The target was a TF-B3 domain-containing protein from Eucalyptus grandis: MDEERARRVKSSEGANVVVWDADTRSEHRLVFAYWGLSGSYVLKGCWTKEFVQRRGLAEGDEIGIHWDPIVSKFDFSFLHKAN

The starting antibody Fv, with its heavy (HC) and light (LC) chains each numbered sequentially, was: VH: QVQLVQSGAEVKKPGSSVKVSCKASGGTSRNYKIGWVRQAPGQGLEWVGSVVPIYGTANYARKFQGRVTITADKSSNIAYMELTSLRFEDTAVYYCARLPSGIIVVDDDDIDLLLMVWGQGTTVTVSS VL: QSALTQPPSASGSPGQSVTISCTGTYNDILKDEQVSWYQQHAGKVPKLMIFEDSKRPSGVPDRFSGSKSGNTASLTVSGLQAEDEADYYCSSYDETQKILVFGGGTKLTVL

Modelled complex:
Amino acid sequence: MDEERARRVKSSEGANVVVWDADTRSEHRLVFAYWGLSGSYVLKGCWTKEFVQRRGLAEGDEIGIHWDPIVSKFDFSFLHKAN
Amino acid sequence: QVQLVQSGAEVKKPGSSVKVSCKASGGTSRNYKIGWVRQAPGQGLEWVGSVVPIYGTANYARKFQGRVTITADKSSNIAYMELTSLRFEDTAVYYCARLPSGIIVVDDDDIDLLLMVWGQGTTVTVSS
Amino acid sequence: QSALTQPPSASGSPGQSVTISCTGTYNDILKDEQVSWYQQHAGKVPKLMIFEDSKRPSGVPDRFSGSKSGNTASLTVSGLQAEDEADYYCSSYDETQKILVFGGGTKLTVL
């Protein structure tokens, strides 16, 4: 993550990031922010519209999200259907 | 809703040990940590340390390193804080708290659901 | 020695505004870290009032506001009510030690 984006992650508005969905070969925009309450990070924004509704995710489904430093994007993976 | 229920009050002698439990119920997220905060009578809040249950990794405030062990049993959703070589000044209420850990995905409308949740507190009294 | 310094007490009359300060003492911690504020009534568990410097959880009245400038954070309670009488703690995450640090607390008295 470049130096400018790293500073924005700790700002109150966070940093705009791209989440790549390799299964659908699509890019989705979310906000990546530092949450100093516990030293954690959040991906926020239209998560429900961009992934839950679009991909039909249900309670208990297993997904993966990780940062790919080579392309400077997050990768979304659907791993396991709950049933 | 997530609820944290702690074990009951303890009375201990100096030099002994105490182990306080904290059982989480109601939540299904695995991206959290359990922190421990204590408060001596008439005093402020003091962070003791934390554990990330999914990995078993713990972090301790420097003041407690060497005397505290914080663990978690993933199968039961119970975290434990053990404090050894008890001193009179360890008399306090000990709280557990659930906090977000790692990377979490959320809509802006749901952000309050991931905020800190506190247990009811466990009074530990060290007296001779 | 605490990494965050608060005045030990503050007071105001009903309807007034009171501001509680929180200053970093260690490596200017608040310049680079977010601040949170907790309210604690006597005998009760702490309650999160402000996070990310100025954001309120749902259910916290907007008369509670937070701000931060440089190495100093402030909690302002406007329209002071009797129920606001409590202890208030600032808190921040120490990323080096991976722990939360708390200020010493401020006892707010409503006259």

All structures and binding effects reported here, however plausible, were computed rather than measured.

The first trial put isoleucine in place of HC Val106, a CDR-H3 residue whose backbone hydrogen-bonded to that of target Leu43. Modelled in complex with the target, the variant appeared a stronger binder than the starting design and became the reference. HC Ile106 kept that bond, added another to the backbone of target Gly45 and rested against target Lys44, while HC Asp108 gained contacts with the same glycine. The larger branched side chain probably helped seat the loop along the target strand.

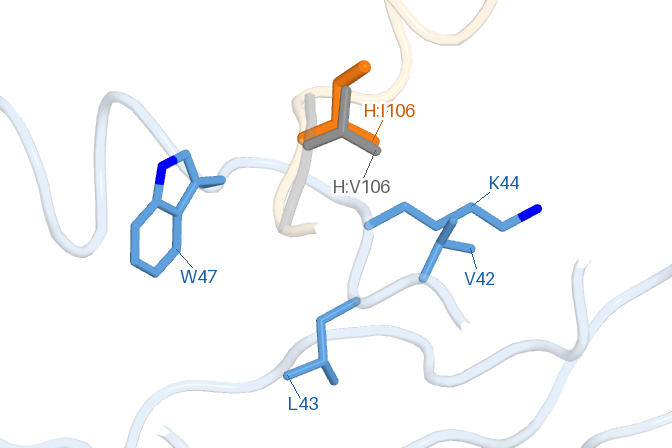
Isoleucine (orange) in place of HC Val106 (gray), with target Val42, Leu43, Lys44 and Trp47 (blue). These views use one predicted model apiece and draw its polar contacts as dashes; the text follows the consensus of the predictions, so the two can differ.

The second trial put leucine in place of both HC Gly102, which paired with the backbone of target Tyr41, and HC Val105, which lay against target Leu43 and Trp47. With these replacements made, predicted binding went down, and the reference stood. Both leucines kept the old contacts and HC Leu105 also reached target Ile65, but HC Ile106 lost its packing against target Lys44. The added bulk may have shifted the loop, though neither replacement was isolated.

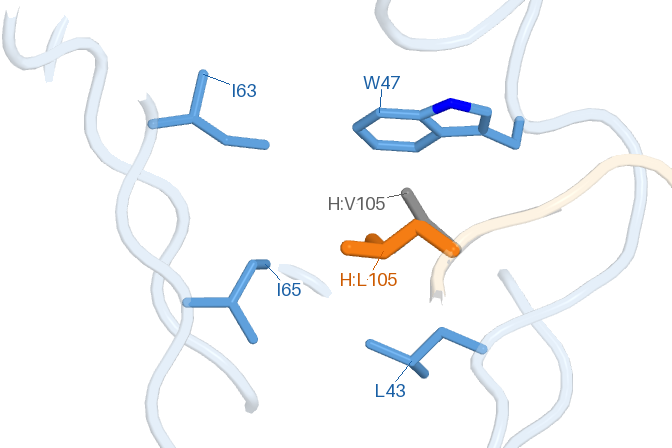
Leucine in place of HC Val105, with target Leu43, Trp47, Ile63 and Ile65.

The third trial introduced tryptophan in place of HC Asp108, which touched target Gly45 and hydrogen-bonded to its backbone. The target was predicted to find this variant a tighter partner, and it became the reference. HC Trp108 preserved the backbone pairing and spread across target Val31, Lys44 and Gly45, while the HC Leu114 backbone gained a bond to target Trp35. The broad indole likely covered nonpolar surface that aspartate could not, including the lysine's hydrocarbon stem.

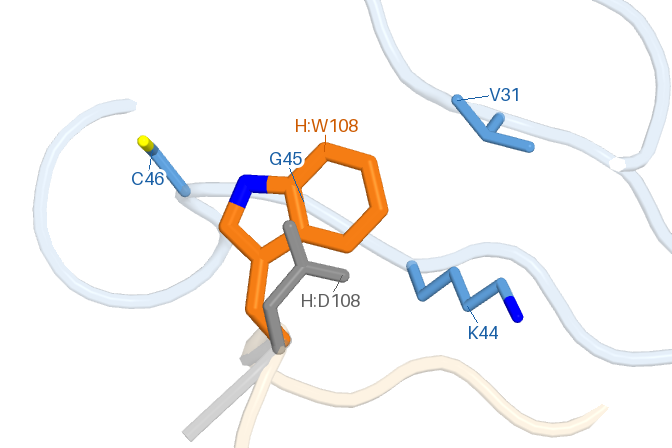
Tryptophan in place of HC Asp108, with target Val31, Lys44, Gly45 and Cys46.

The fourth trial tested alanine in place of HC Val105, still resting on target Leu43 and Trp47. The variant was computed to bind about as well as the reference and was not kept. HC Ala105 retained only the contact with target Trp47, suggesting that valine's packing against target Leu43 contributed little.

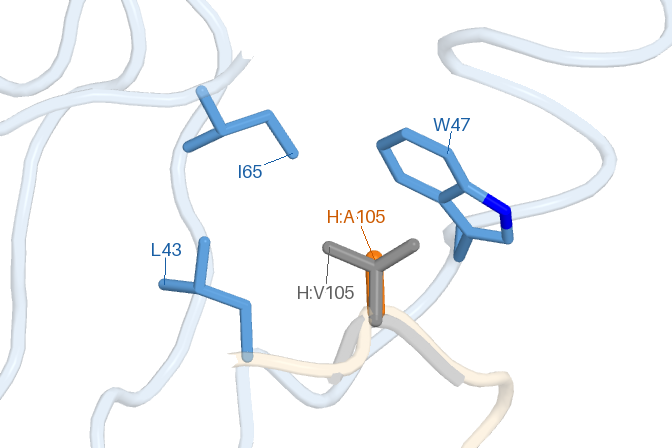
Alanine in place of HC Val105, with target Leu43, Trp47 and Ile65.

The fifth trial put serine in place of HC Asp107, which lay against target Trp47 and Thr48 and hydrogen-bonded to both backbones and the threonine side chain. The binder bearing serine was predicted to hold the target less well than the reference and was set aside. HC Ser107 kept the bonds to target Thr48 but lost the packing and the bond to target Trp47, although HC Val105 now reached target Ile65. A carboxylate probably suited the backbone amides of this helical turn better than a short, neutral hydroxyl.

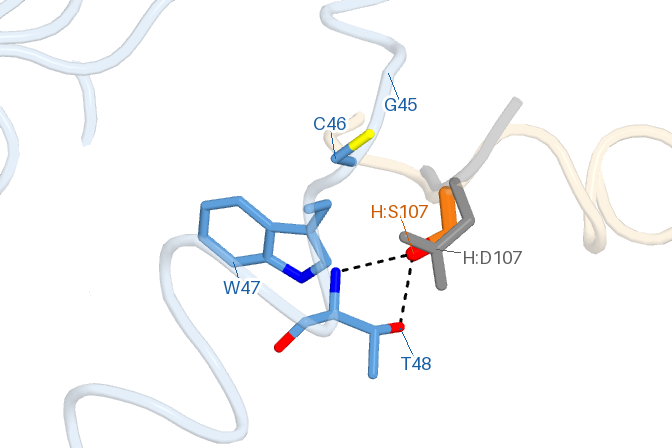
Serine in place of HC Asp107, with target Gly45, Cys46, Trp47 and Thr48.

The sixth trial combined isoleucine in place of HC Pro100 with methionine in place of HC Val105. The proline touched target Trp35 and bonded through its backbone to target Ser38; the valine touched target Leu43 and Trp47. Swapped into the reference, the pair boosted predicted binding and was carried forward. With the old contacts at both positions intact, HC Ile100 added packing and a backbone bond to target Ser40, and HC Met105 reached target Ile65. LC Phe51 met target Leu37, while target Trp35 lost its bond to HC Leu114 and its packing with LC Glu52. Removing proline freed a backbone amide, and flexible methionine plausibly fitted the hydrophobic patch, but their contributions could not be separated.

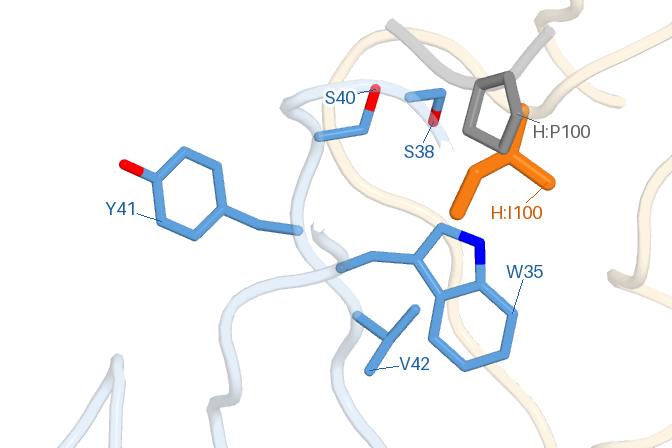
Isoleucine in place of HC Pro100, with target Trp35, Ser38, Ser40, Tyr41 and Val42.

The seventh trial tested tyrosine in place of HC Leu115, which leaned on target Trp35. In the modelled complex the variant seemed no different as a binder, and the reference was retained. HC Tyr115 touched the same tryptophan, and changes nearby may have cancelled out: HC Leu114 bonded to target Trp35, HC Met116 took over from LC Phe51 at target Leu37, and HC Ile111 left target Lys44.

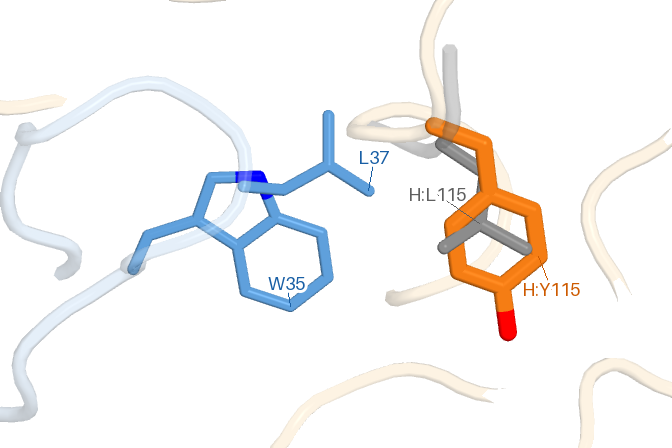
Tyrosine in place of HC Leu115, with target Trp35 and Leu37.

The eighth trial put proline in place of HC Gly102, the backbone partner of target Tyr41, and leucine in place of HC Ile103, which contacted target Phe32 and Leu43. When both were made, computed binding fell, and neither was kept. HC Pro102 maintained the pairing, while HC Leu103 exchanged target Phe32 for Tyr41 and Val42. Despite gains around target Trp35, packing was lost at target Tyr34, Leu37 and Lys44, perhaps because rigid proline altered how the Fv sat.

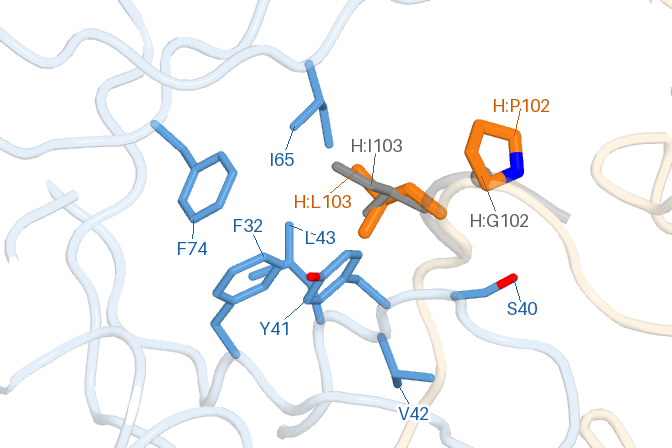
Proline in place of HC Gly102 and leucine in place of HC Ile103, with target Phe32, Ser40, Tyr41, Val42 and Leu43.

The ninth trial paired valine in place of HC Ile103 with asparagine in place of LC Gln34. The isoleucine touched target Phe32 and Leu43; the CDR-L1 glutamine lay against target Tyr34 and Gly36 and bonded to their backbones. So engineered, the binder was expected to be a looser partner and was dropped. HC Val103 traded target Phe32 for Tyr41, and LC Asn34 only grazed the target. Both shorter side chains probably lacked reach, though either could have caused the decline.

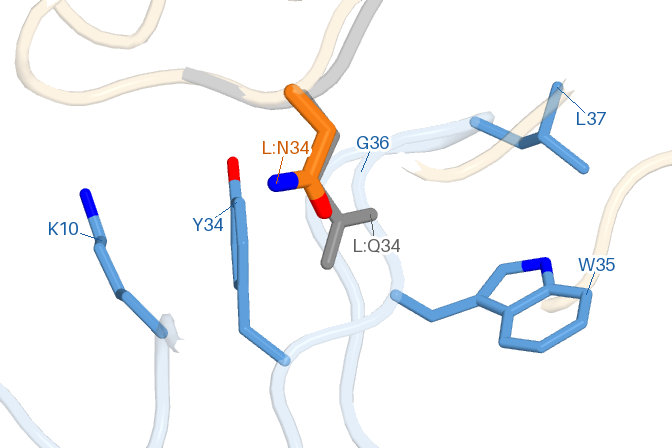
Asparagine in place of LC Gln34, with target Lys10, Tyr34, Trp35, Gly36 and Leu37.

The tenth trial introduced serine in place of HC Leu114, which packed against target Trp35, and aspartate in place of LC Ser36, which brushed target Leu37. The variant was predicted to bind far worse, leaving the reference unchanged. It could not be placed reliably on the target, so its contacts were unknown. Losing a nonpolar contact, or bringing a charge beside a leucine, may have disrupted this hydrophobic region.

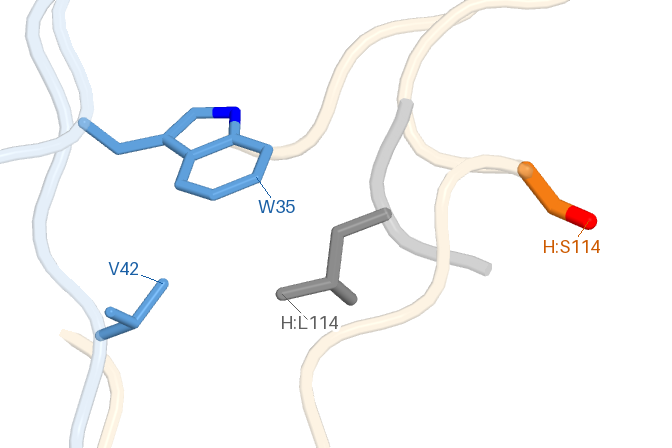
Serine in place of HC Leu114, overlaid on the reference pose, with target Trp35 and Val42.

The eleventh trial put serine in place of LC Asp32, a CDR-L1 residue whose backbone bonded to target Lys10. The binder bearing this replacement was computed to hold the target about as well as the reference, which was retained. LC Ser32 made no consistent contact, and LC Gln34 ceased packing against target Tyr34, suggesting that these particular interactions were dispensable.

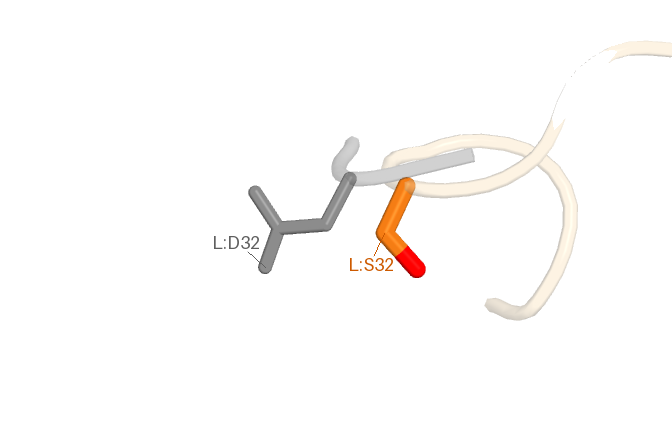
Serine in place of LC Asp32, with no target residue near enough to be drawn.

The twelfth trial combined phenylalanine in place of HC Ile100 with leucine in place of HC Gly102. The isoleucine engaged target Trp35, Ser38 and Ser40, and the glycine paired with target Tyr41. Introduced into the reference, the replacements severely impaired predicted binding and were discarded. No dependable bound arrangement emerged. Crowding where the loop met the target strand was a plausible cause, at either position or both.

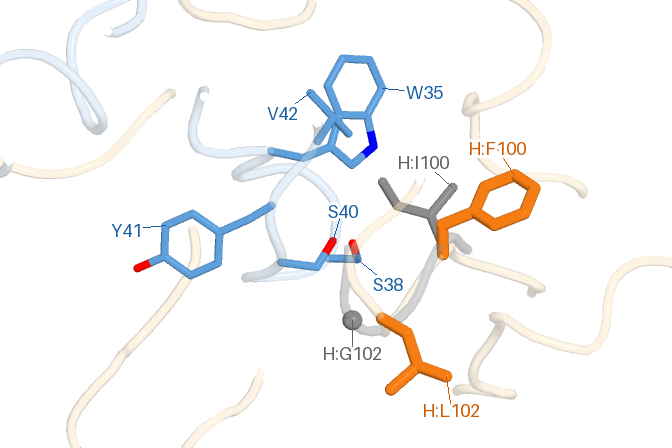
Phenylalanine in place of HC Ile100 and leucine in place of HC Gly102, with target Trp35, Ser38, Ser40, Tyr41 and Val42.

The thirteenth trial put phenylalanine in place of HC Ile106 and asparagine in place of HC Trp108. The isoleucine paired with target Leu43 and Gly45 and touched Lys44; the tryptophan covered target Val31, Lys44 and Gly45. Modelled with the target, the variant appeared a much weaker binder and was not kept. HC Phe106 touched target Val42 and Lys44 but lost the bond to Gly45, HC Asn108 engaged only that glycine, and HC Ile111 left the lysine. The pair probably undid the gains made earlier at these positions.

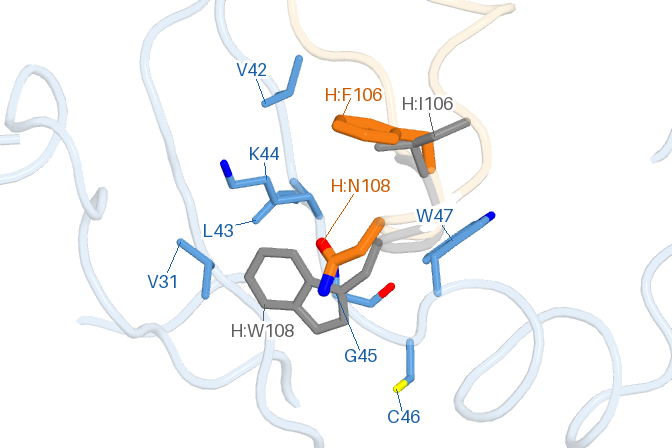
Phenylalanine in place of HC Ile106 and asparagine in place of HC Trp108, with target Val31, Val42, Leu43, Lys44 and Gly45.

The fourteenth trial tested leucine in place of both HC Ile103, which touched target Phe32 and Leu43, and HC Ile104, which paired with the backbones of target Tyr41 and Leu43. With both made, predicted binding stayed about level, and the reference stood. HC Leu104 preserved the pairing, and HC Leu103 additionally reached target Tyr41, Val42 and Ile65. These similar side chains seemed interchangeable, with the extra packing perhaps offset by losses at target Leu37 and Lys44.

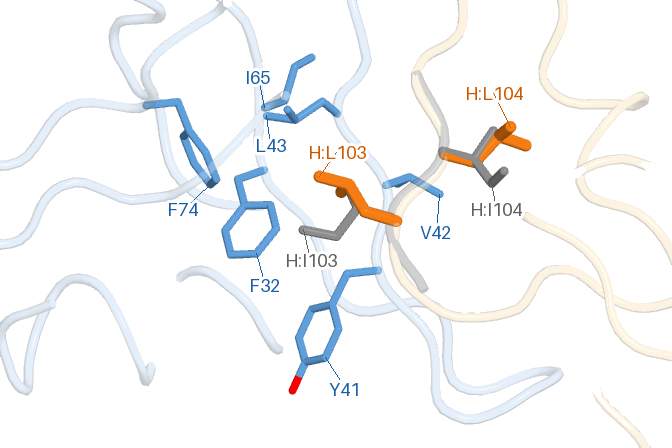
Leucine in place of HC Ile103 and HC Ile104, with target Phe32, Tyr41, Val42, Leu43, Ile65 and Phe74.

The fifteenth trial examined proline alone in place of HC Gly102, opposite the backbone of target Tyr41. The target was predicted to find this a far looser partner, and it was set aside. The backbone bond survived, but packing at target Tyr34, Leu37 and Lys44 was lost as in the eighth trial, implicating proline in both cases. The loop likely needed glycine's small size or conformational freedom. The contacts did not clearly explain why the penalty was larger here.

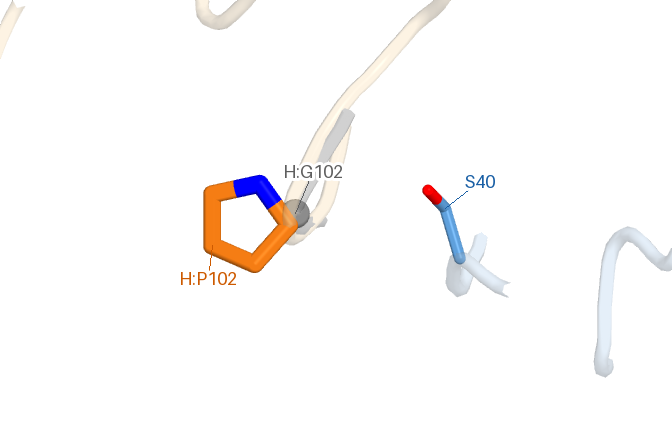
Proline in place of HC Gly102, with target Ser40.

The sixteenth trial introduced arginine in place of HC Leu99, which rested against target Ser38 at the start of CDR-H3. The variant was computed to bind much worse and was dropped. Its position on the target was too uncertain to assign contacts. A long, charged side chain may have found neither room nor a compensating partner there.

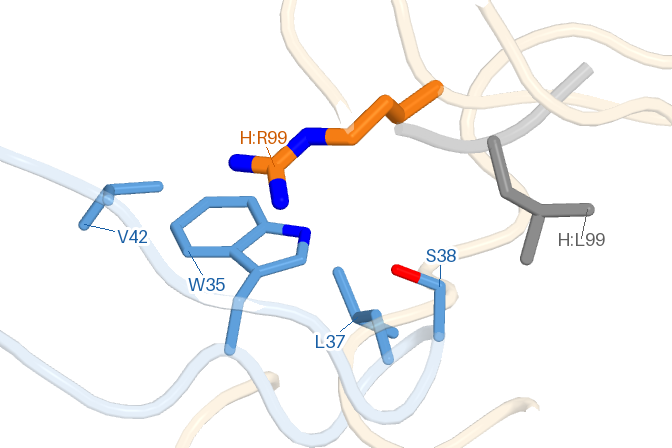
Arginine in place of HC Leu99, overlaid on the reference pose, with target Trp35, Leu37, Ser38 and Val42.

The seventeenth trial put serine in place of HC Gly102, paired with target Tyr41, and alanine in place of LC Glu52, a CDR-L2 residue that skimmed target Ser12, Tyr34, Trp35 and Lys44. The binder bearing both was expected to adhere less well than the reference and was not kept. HC Ser102 bonded to target Ser40 instead of Tyr41, HC Ile100 lost its own bond to that serine, and LC Ala52 had no lasting contact. Even a small side chain at HC position 102 may have disturbed the pairing, although the LC replacement could have contributed.

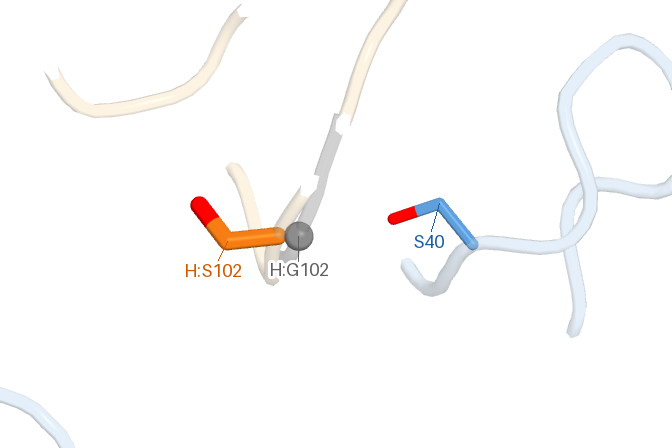
Serine in place of HC Gly102, with target Ser40.

The eighteenth trial combined tyrosine in place of HC Ile100, which engaged target Trp35, Ser38 and Ser40, with leucine in place of HC Asp107, which bonded to target Trp47 and Thr48. Swapped into the reference, the pair sharply reduced predicted binding and was discarded. No trustworthy complex was obtained. Leucine could not supply the carboxylate's hydrogen bonds and the aromatic ring may have been too bulky, but the effects were not separated.

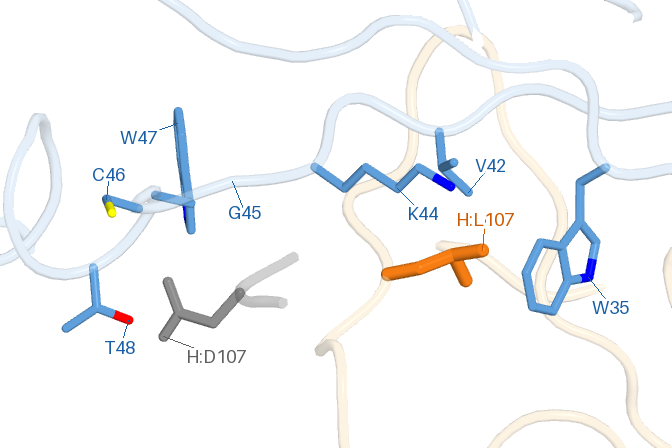
Leucine in place of HC Asp107, overlaid on the reference pose, with target Gly45, Cys46, Trp47 and Thr48 among the residues drawn.

The best design overall came from the sixth trial and carried HC Ile100, Met105, Ile106 and Trp108. It was predicted to bind far better than the starting design, with a confidently modelled interface, and its sequence was: VH: QVQLVQSGAEVKKPGSSVKVSCKASGGTSRNYKIGWVRQAPGQGLEWVGSVVPIYGTANYARKFQGRVTITADKSSNIAYMELTSLRFEDTAVYYCARLISGIIMIDWDDIDLLLMVWGQGTTVTVSS VL: QSALTQPPSASGSPGQSVTISCTGTYNDILKDEQVSWYQQHAGKVPKLMIFEDSKRPSGVPDRFSGSKSGNTASLTVSGLQAEDEADYYCSSYDETQKILVFGGGTKLTVL

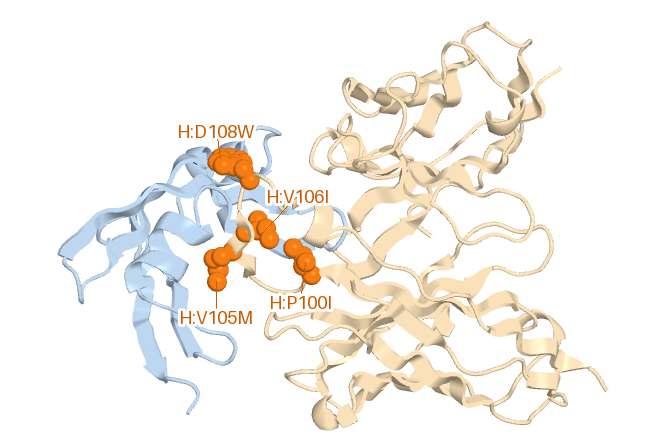
The whole final complex, with the target pale blue, the binder pale orange and side chains differing from the start shown as orange spheres.

Taken together, the predictions favored a CDR-H3 whose backbone paired with the target from Tyr41 to Gly45, through HC positions 102, 104, 106 and 108. They favored glycine at HC 102, isoleucine at HC 106 against target Lys44, aspartate at HC 107 for target Trp47 and Thr48, and tryptophan at HC 108 over target Val31 and Lys44. HC Ile100 and Met105 helped as a pair, while HC 105 tolerated alanine, HC 103 and 104 together tolerated leucine, and HC 115 tolerated tyrosine. Around target Tyr34 to Ser38, the best design kept nonpolar HC Leu99 and Leu114 and hydrogen-bonding LC Gln34. The clearest things to avoid were proline at HC 102, arginine at HC 99 and serine at HC 107. On the evidence of paired replacements only, the predictions also disfavored leucine or serine at HC 102, aromatic rings at HC 100 or 106, shorter side chains at HC 103, HC 108 or LC 34, and serine at HC 114 with aspartate at LC 36.